How can one binder suit a surface where greasy side chains sit beside charges of both signs and exposed backbone? This site on an mRNA interferase from Lactobacillaceae poses that problem to a nanobody. All structures and outcomes here are model predictions, untested by experiment.

Target: MQLHQGDIITVNFKDTEGHEQRGQRPALVVSDDHYNRFTRTVKVVAITSHGTDFPLHVVLPAGLQTFGQVLTEQERSIDPQAREVEFIERCPQEVLDKVLDLVTASY

Starting nanobody: QVQLAESGGGLVQAGGSLRLSCAASGRTSSLKFMGWFRQAPGKERDFVAGILIKSGRTYYADSVKGRFTITRDNYKNTLYLQMDSLKPEDTAVYYCKGIEWDYELGETADVWGQGTLVTVSS

Structure prediction before any mutation:
Amino acid sequence: MQLHQGDIITVNFKDTEGHEQRGQRPALVVSDDHYNRFTRTVKVVAITSHGTDFPLHVVLPAGLQTFGQVLTEQERSIDPQAREVEFIERCPQEVLDKVLDLVTASY
Amino acid sequence: QVQLAESGGGLVQAGGSLRLSCAASGRTSSLKFMGWFRQAPGKERDFVAGILIKSGRTYYADSVKGRFTITRDNYKNTLYLQMDSLKPEDTAVYYCKGIEWDYELGETADVWGQGTLVTVSS
Repeated sequence: MQLHQGDIITVNFKDTEGHEQRGQRPALVVSDDHYNRFTRTVKVVAITSHGTDFPLHVVLPAGLQTFGQVLTEQERSIDPQAREVEFIERCPQEVLDKVLDLVTASY
Repeated sequence: QVQLAESGGGLVQAGGSLRLSCAASGRTSSLKFMGWFRQAPGKERDFVAGILIKSGRTYYADSVKGRFTITRDNYKNTLYLQMDSLKPEDTAVYYCKGIEWDYELGETADVWGQGTLVTVSS
């Protein structure tokens, strides 16, 4: 499966230690398409329905299949061939732009 | 890994000032964010102020804007919170939080200090 920047996906996180992220969890692909294709990996940020008020979180708008907040500070590199990944939907560009601004400000 | 140590808490009169420090040690080059959270008795841990390490962008909770100032000493890897015009509702345990990139796991990780108590008396 070829993933693109702005894809909202589910990822099966296989962490076996008492980590809350175990199981199928929503995430947003933030790495660009050239990086994703060349490296065959993606960088994602987590999405949660239980987010707290924090300036690095971006609230998803109504009308999406995915609910909650994008946690721009919770970034992870994944190999989509080594994990169970499913595409959900495209993130609206306005939301993606906000997320990318925050992610890139960390670098 | 990064370790965080807070200091500077104590008892202060309403209207007074206090400065908290959070010293970061270990592999501090991996830090992306440092900030302060606070937890009053019976309440959730709430965001107070934070800074993105590389860009220098600062963020403040609405309840502390204009009264609290966050700064960082890049040389000492120490985060400061200057708290002015303190009110009794600022009474809480203040925690320093760091967010770092774990190169071995390829993911971000949260780091917390042990907390420092601030008590504001009327």

Residues are numbered sequentially along each chain. Every swap is in the nanobody, and each mutant is compared with the parent sequence, the best design so far.

## Mutant 1

Is it true that Lys54→Val with Trp101→Lys leaves predicted binding unaffected?

Result: No, predicted binding drops. In CDR3, Lys101 loses tryptophan's packing against target Glu75 and Arg76. In CDR2, Val54 keeps target Tyr107 but loses Ser106. The binder's Lys32 also gives up its salt bridge to target Glu75.

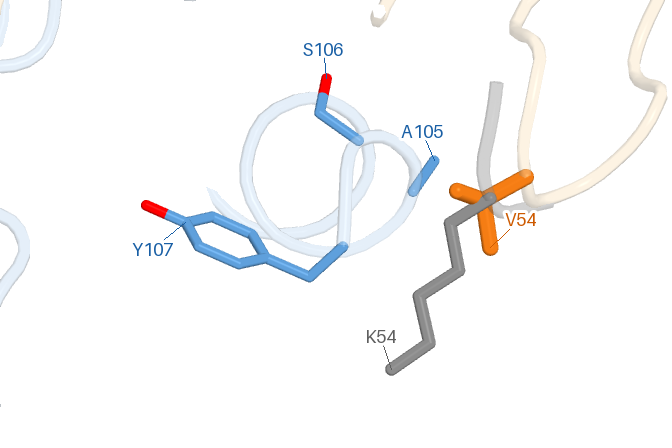
Lys54→Val is shown with the old side chain gray, the new one orange, and target Ala105, Ser106 and Tyr107 blue. Only one of the repeated predictions is pictured each time, with dashes for its possible hydrogen bonds; the text follows the consensus of the predictions, so the two can differ.

## Mutant 2

Is the mutant with Ile53→Val and Glu107→Met predicted to bind better?

Result: Yes, predicted far better, and it becomes the parent sequence. Met107 in CDR3 trades a salt bridge with target Arg76 for contact with Glu17, still lying against Arg76. That charge pair seems dispensable, though Val53, without steady target contact, may share the credit.

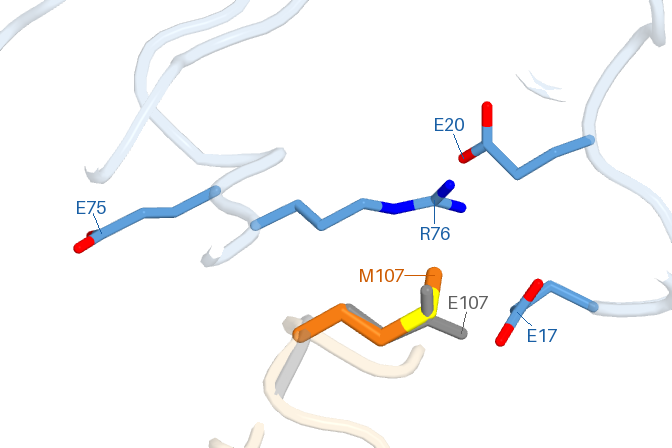
Glu107→Met is shown with target Glu17 and Arg76.

## Mutant 3

Do Thr58→Leu and Glu100→Tyr tighten the modelled grip?

Result: Seemingly yes; predicted binding improves, and both swaps carry forward. Neither position steadily touches the target before or after. The binder's Leu52 gains contact with target Ser106, so the effect may be indirect.

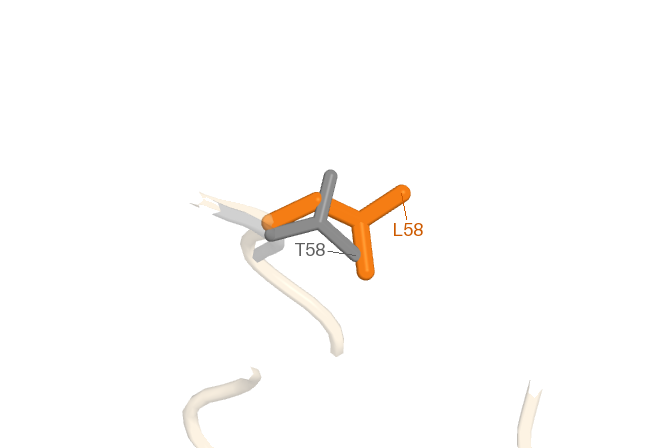
Thr58→Leu is shown with no target residue close enough to draw.

## Mutant 4

Are Lys54→Arg and Leu58→Thr expected to improve on the parent sequence?

Result: No, predicted binding is far poorer. Arg54 keeps the positive charge and contact with target Tyr107 but loses Ser106, while Thr58 stays off the interface. The binder's Lys32 gains a salt bridge to target Glu75, so the contacts explain this loss poorly.

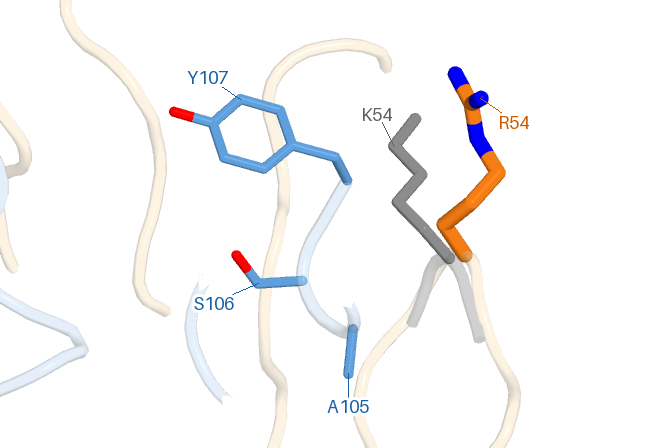
Lys54→Arg is shown with target Ser106 and Tyr107.

## Mutant 5

Do Ser55→Ala and Met107→Arg leave predicted binding better or worse?

Result: Neither; it is computed to be about equal, so the parent sequence stays. Ala55 loses the hydrogen bond to target Ala105's backbone, and Arg107 rests against target Arg76 despite their like charges. Both changes appear tolerable together.

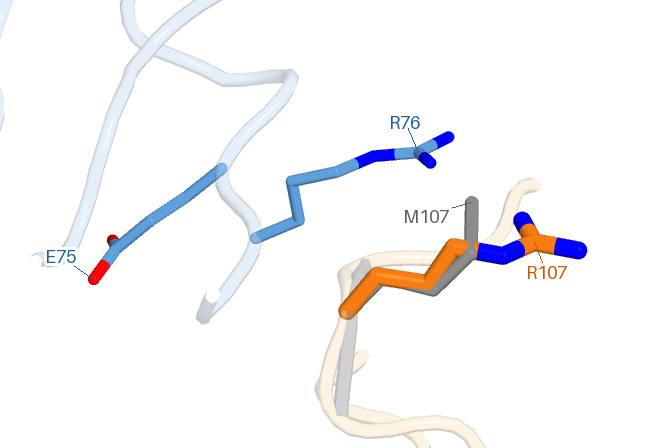
Met107→Arg is shown with target Glu75 and Arg76.

## Mutant 6

Would Lys32→Leu and Arg57→Lys leave modelled binding unchanged?

Result: No, it is predicted to fall sharply. Leu32 in CDR1 touches target Tyr107 but cannot keep lysine's hydrogen bond to Ser106. Lys57, although still positive, loses the salt bridge to target Asp101, perhaps for lack of arginine's reach.

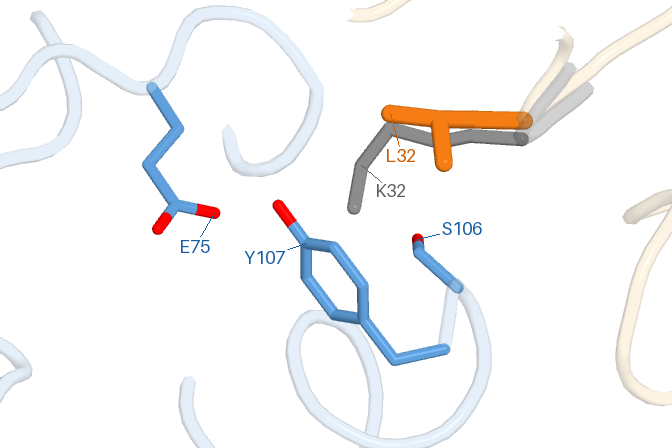
Lys32→Leu is shown with target Ser106 and Tyr107.

## Mutant 7

Do Phe33→Trp, Lys54→Leu and Ser55→Leu make a better predicted binder?

Result: No, predicted far worse. The old residues touch target Phe54, Leu56 and Ala105 through Tyr107. The mutant cannot be placed reliably on the target, so the cause is unresolved.

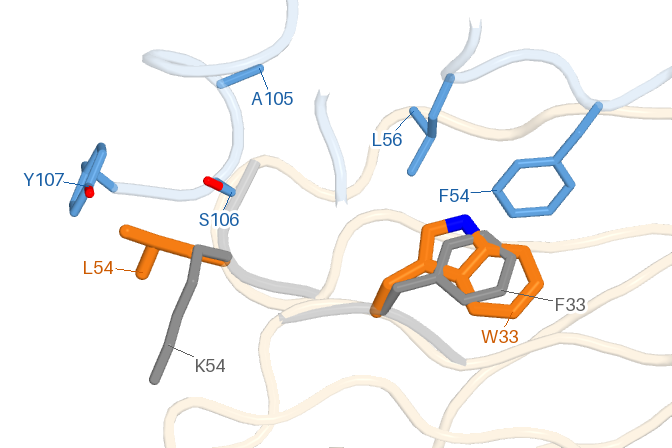
Phe33→Trp and Lys54→Leu are shown with target Phe54, Leu56, Ser106 and Tyr107.

## Mutant 8

Do Lys32→Arg, Met34→Gln and Ala109→Lys give a tighter modelled hold?

Result: Seemingly yes; predicted binding improves, and all three carry forward. Arg32 replaces a hydrogen bond to target Ser106 with a salt bridge to Glu75, while lying against Ser106 and Tyr107. Its broad guanidinium group may suit that double role. The binder's Asp110 also gains a hydrogen bond to target Gln74. Gln34 and Lys109 lack steady contacts but could contribute indirectly.

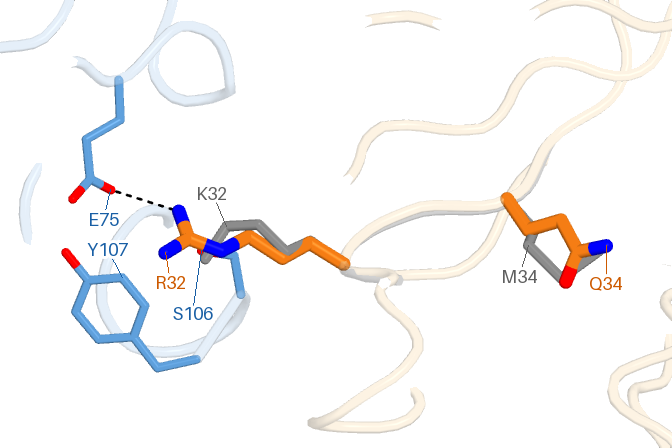
Lys32→Arg and Met34→Gln are shown with target Glu75, Ser106 and Tyr107.

## Mutant 9

Is the mutant with Arg32→Ser and Lys54→Asp expected to outdo the parent sequence?

Result: No, it is a far poorer predicted binder. Its placement is uncertain, but removing arginine's salt bridge to target Glu75 and adding negative charge near an acidic surface could both hurt.

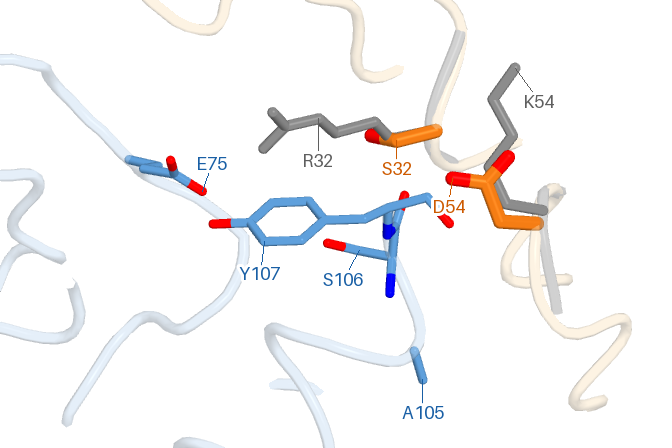
Arg32→Ser and Lys54→Asp are laid onto the parent's pose beside target Glu75, Ser106 and Tyr107.

## Mutant 10

Is computed binding better or worse with Phe33→Ala, Tyr59→Arg and Thr108→Ile?

Result: Far worse, by prediction. In the parent, the two rings cover target Phe54, Pro55 and Leu56, and the threonine hydrogen-bonds to the backbone of target Glu73 and Glu75. Losing rings and hydroxyl plausibly hurts, but no dependable complex emerges to show how.

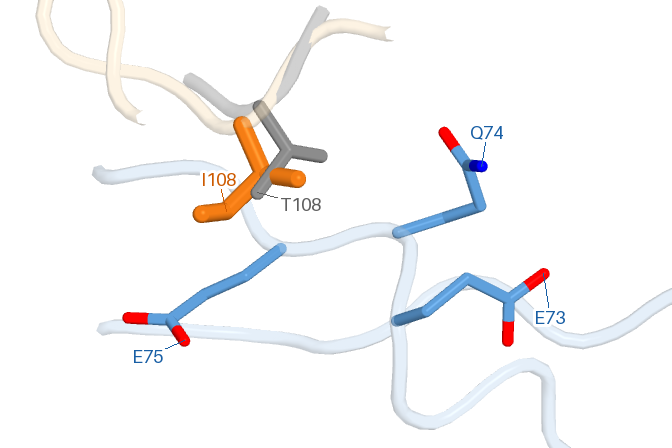
Thr108→Ile is laid onto the parent's pose beside target Glu73, Gln74 and Glu75.

## Mutant 11

Is it true that Arg57→His and Gly106→Leu leave predicted binding unaffected?

Result: Yes, the prediction is essentially unchanged, and the parent sequence stays. His57 loses the salt bridge to target Asp101 and only grazes Ala105, suggesting that bridge is not essential. Leu106 keeps glycine's hydrogen bond to target Ser77, which needs only backbone atoms.

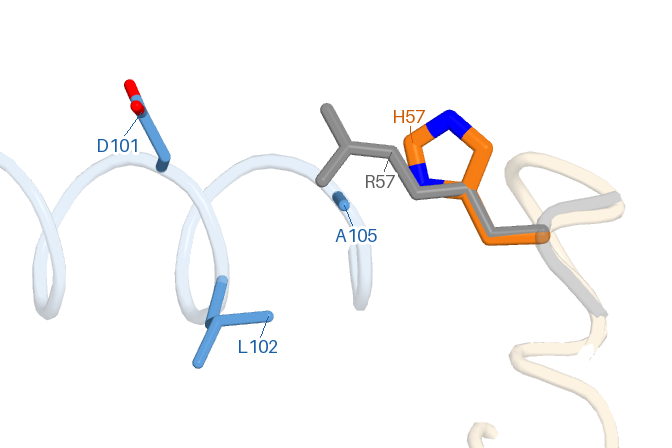
Arg57→His is shown with target Asp101 and Ala105.

## Mutant 12

Is the mutant with Ile99→Leu and Met107→Phe the better predicted binder?

Result: No, predicted far worse. The new residues still touch target Glu73 and Arg76, respectively. However, binder Phe33 loses target Leu56, and binder Thr108 loses one hydrogen bond to target Glu75, suggesting that the new shapes unsettle the wider fit.

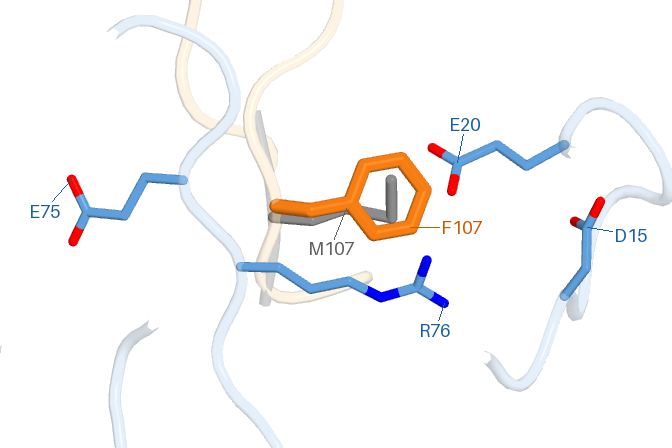
Met107→Phe is shown with target Glu75 and Arg76.

## Mutant 13

Do Arg32→Ser and Ser55→Thr strengthen the modelled grip?

Result: Seemingly not; the predicted grip loosens greatly. Thr55 preserves serine's hydrogen bond to target Ala105. Short Ser32 loses target Glu75 and Tyr107 and scarcely reaches Ser106, making it the likelier cause.

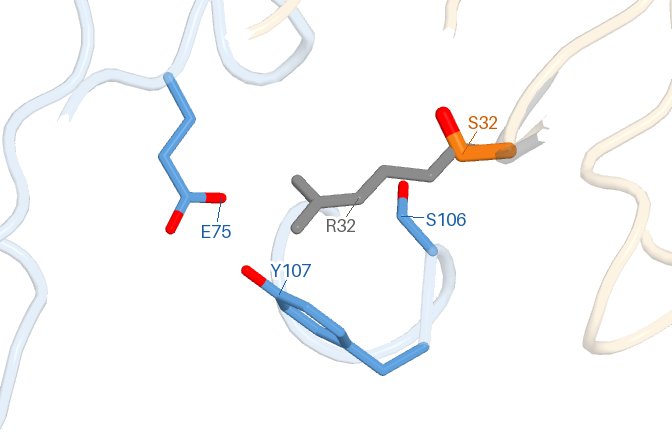
Arg32→Ser is shown with target Glu75, Ser106 and Tyr107.

## Mutant 14

Are Phe33→Leu, Ile99→Tyr and Met107→Leu expected to beat the parent sequence?

Result: No, predicted binding is much poorer. All three positions keep their partners, and Tyr99 adds target Phe54. Yet binder Asp110 loses its hydrogen bond to target Gln74, and binder Thr108 shifts its packing from target Glu75 to Glu73. Keeping the same partners may not preserve the fit.

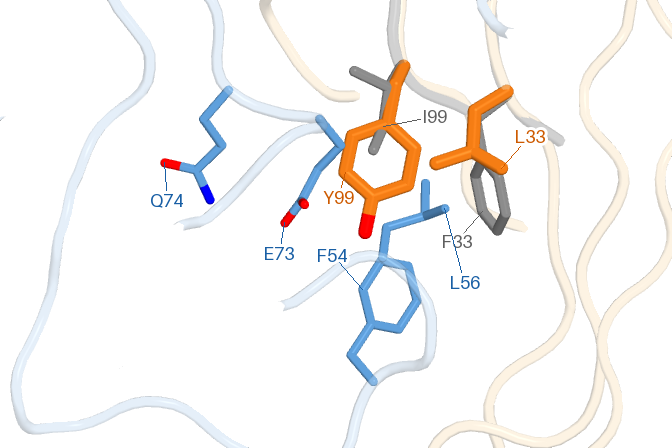
Phe33→Leu and Ile99→Tyr are shown with target Phe54, Leu56 and Glu73.

## Mutant 15

Which way do Arg32→Leu and Ser55→Gly move predicted binding?

Result: It is computed to be far worse. Uncharged Leu32 keeps target Tyr107 but loses Ser106 and the Glu75 salt bridge. Gly55 has no hydroxyl to offer the backbone of target Ala105, so polar links vanish from two loops at once.

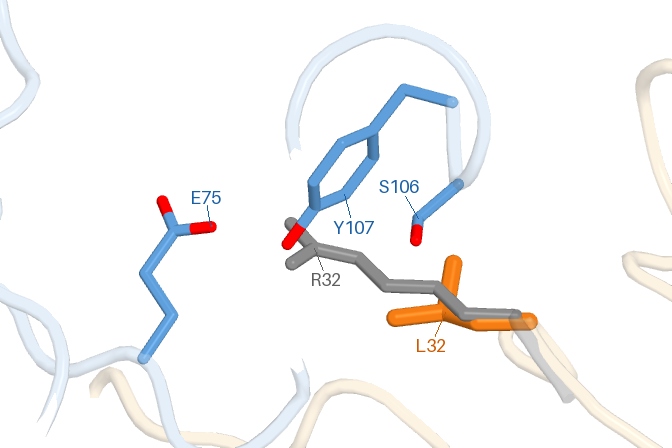
Arg32→Leu is shown with target Glu75, Ser106 and Tyr107.

## Mutant 16

Would Arg32→Thr and Met107→Ser leave computed binding as it is?

Result: No, predicted binding drops steeply. Ser107 still touches target Arg76. Thr32 loses target Glu75 and Tyr107 and merely brushes Ser106, again suggesting that a small hydroxyl side chain cannot replace arginine.

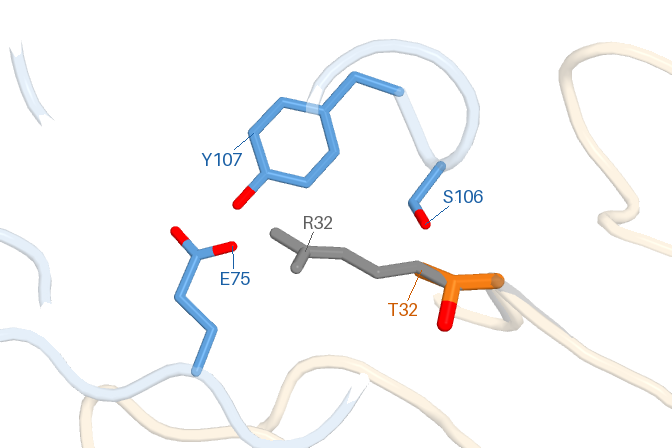
Arg32→Thr is shown with target Glu75, Ser106 and Tyr107.

## Mutant 17

Are Arg32→Leu, Leu52→Pro and Gly106→Ser predicted to give a better binder?

Result: No, predicted far worse. Leu32 again forfeits the salt bridge to target Glu75. Pro52 retains target Ala105 but loses Leu56 and Ser106, probably because its ring is too compact. Ser106 keeps the backbone bond to target Ser77.

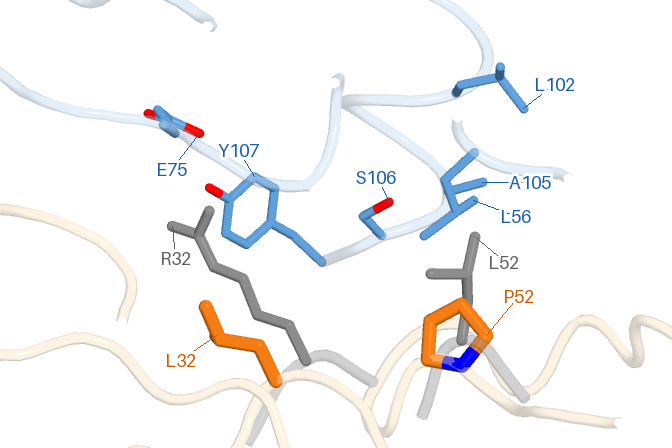
Leu52→Pro and Arg32→Leu are shown with target Leu56, Glu75, Ala105 and Tyr107.

## Mutant 18

Do Arg32→Lys, Lys54→Pro and Asp110→Ser tighten the modelled hold?

Result: Seemingly not; the predicted hold loosens. Lys32 hydrogen-bonds to target Ser106 instead of pairing with Glu75, and Ser110 loses the hydrogen bond to target Gln74. Pro54 keeps target Ser106 and Tyr107, so the altered polar links may be responsible.

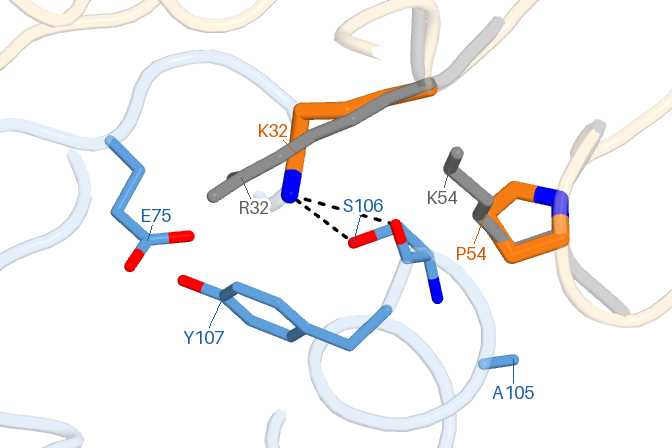
Arg32→Lys and Lys54→Pro are shown with target Glu75, Ser106 and Tyr107.

## Which design comes out ahead?

Mutant 8 is the overall best, predicted to bind far better than the start. It carries Lys32→Arg, Met34→Gln, Ile53→Val, Thr58→Leu, Glu100→Tyr, Glu107→Met and Ala109→Lys.

Final nanobody: QVQLAESGGGLVQAGGSLRLSCAASGRTSSLRFQGWFRQAPGKERDFVAGILVKSGRLYYADSVKGRFTITRDNYKNTLYLQMDSLKPEDTAVYYCKGIYWDYELGMTKDVWGQGTLVTVSS

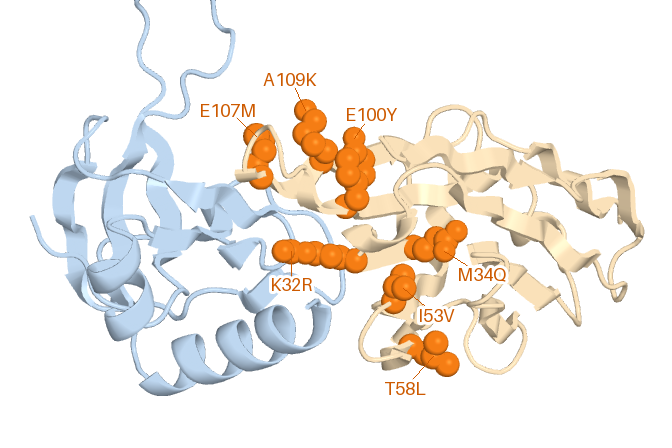
The final complex shows the target in pale blue, the binder in pale orange and the changed side chains as orange spheres.

## What does this target want?

The predictions favor aromatic cover for target Phe54, Pro55 and Leu56, supplied by binder Phe33, Phe37, Phe47 and Tyr59, with binder Leu52 reaching across to the target's helix. They favor arginine at binder position 32, pairing with target Glu75. Along the target's strand, they favor backbone hydrogen bonds from binder positions 106 and 108, packing from binder Ile99, Trp101 and Met107, and a hydrogen bond from binder Asp110.

Binder positions 55, 57 and 106 appear to tolerate some change. The predictions disfavor short or uncharged residues at binder position 32, and every mutant replacing binder Phe33, Lys54 or Ile99 fares worse. Because the swaps always come in groups, each single-position preference remains an inference.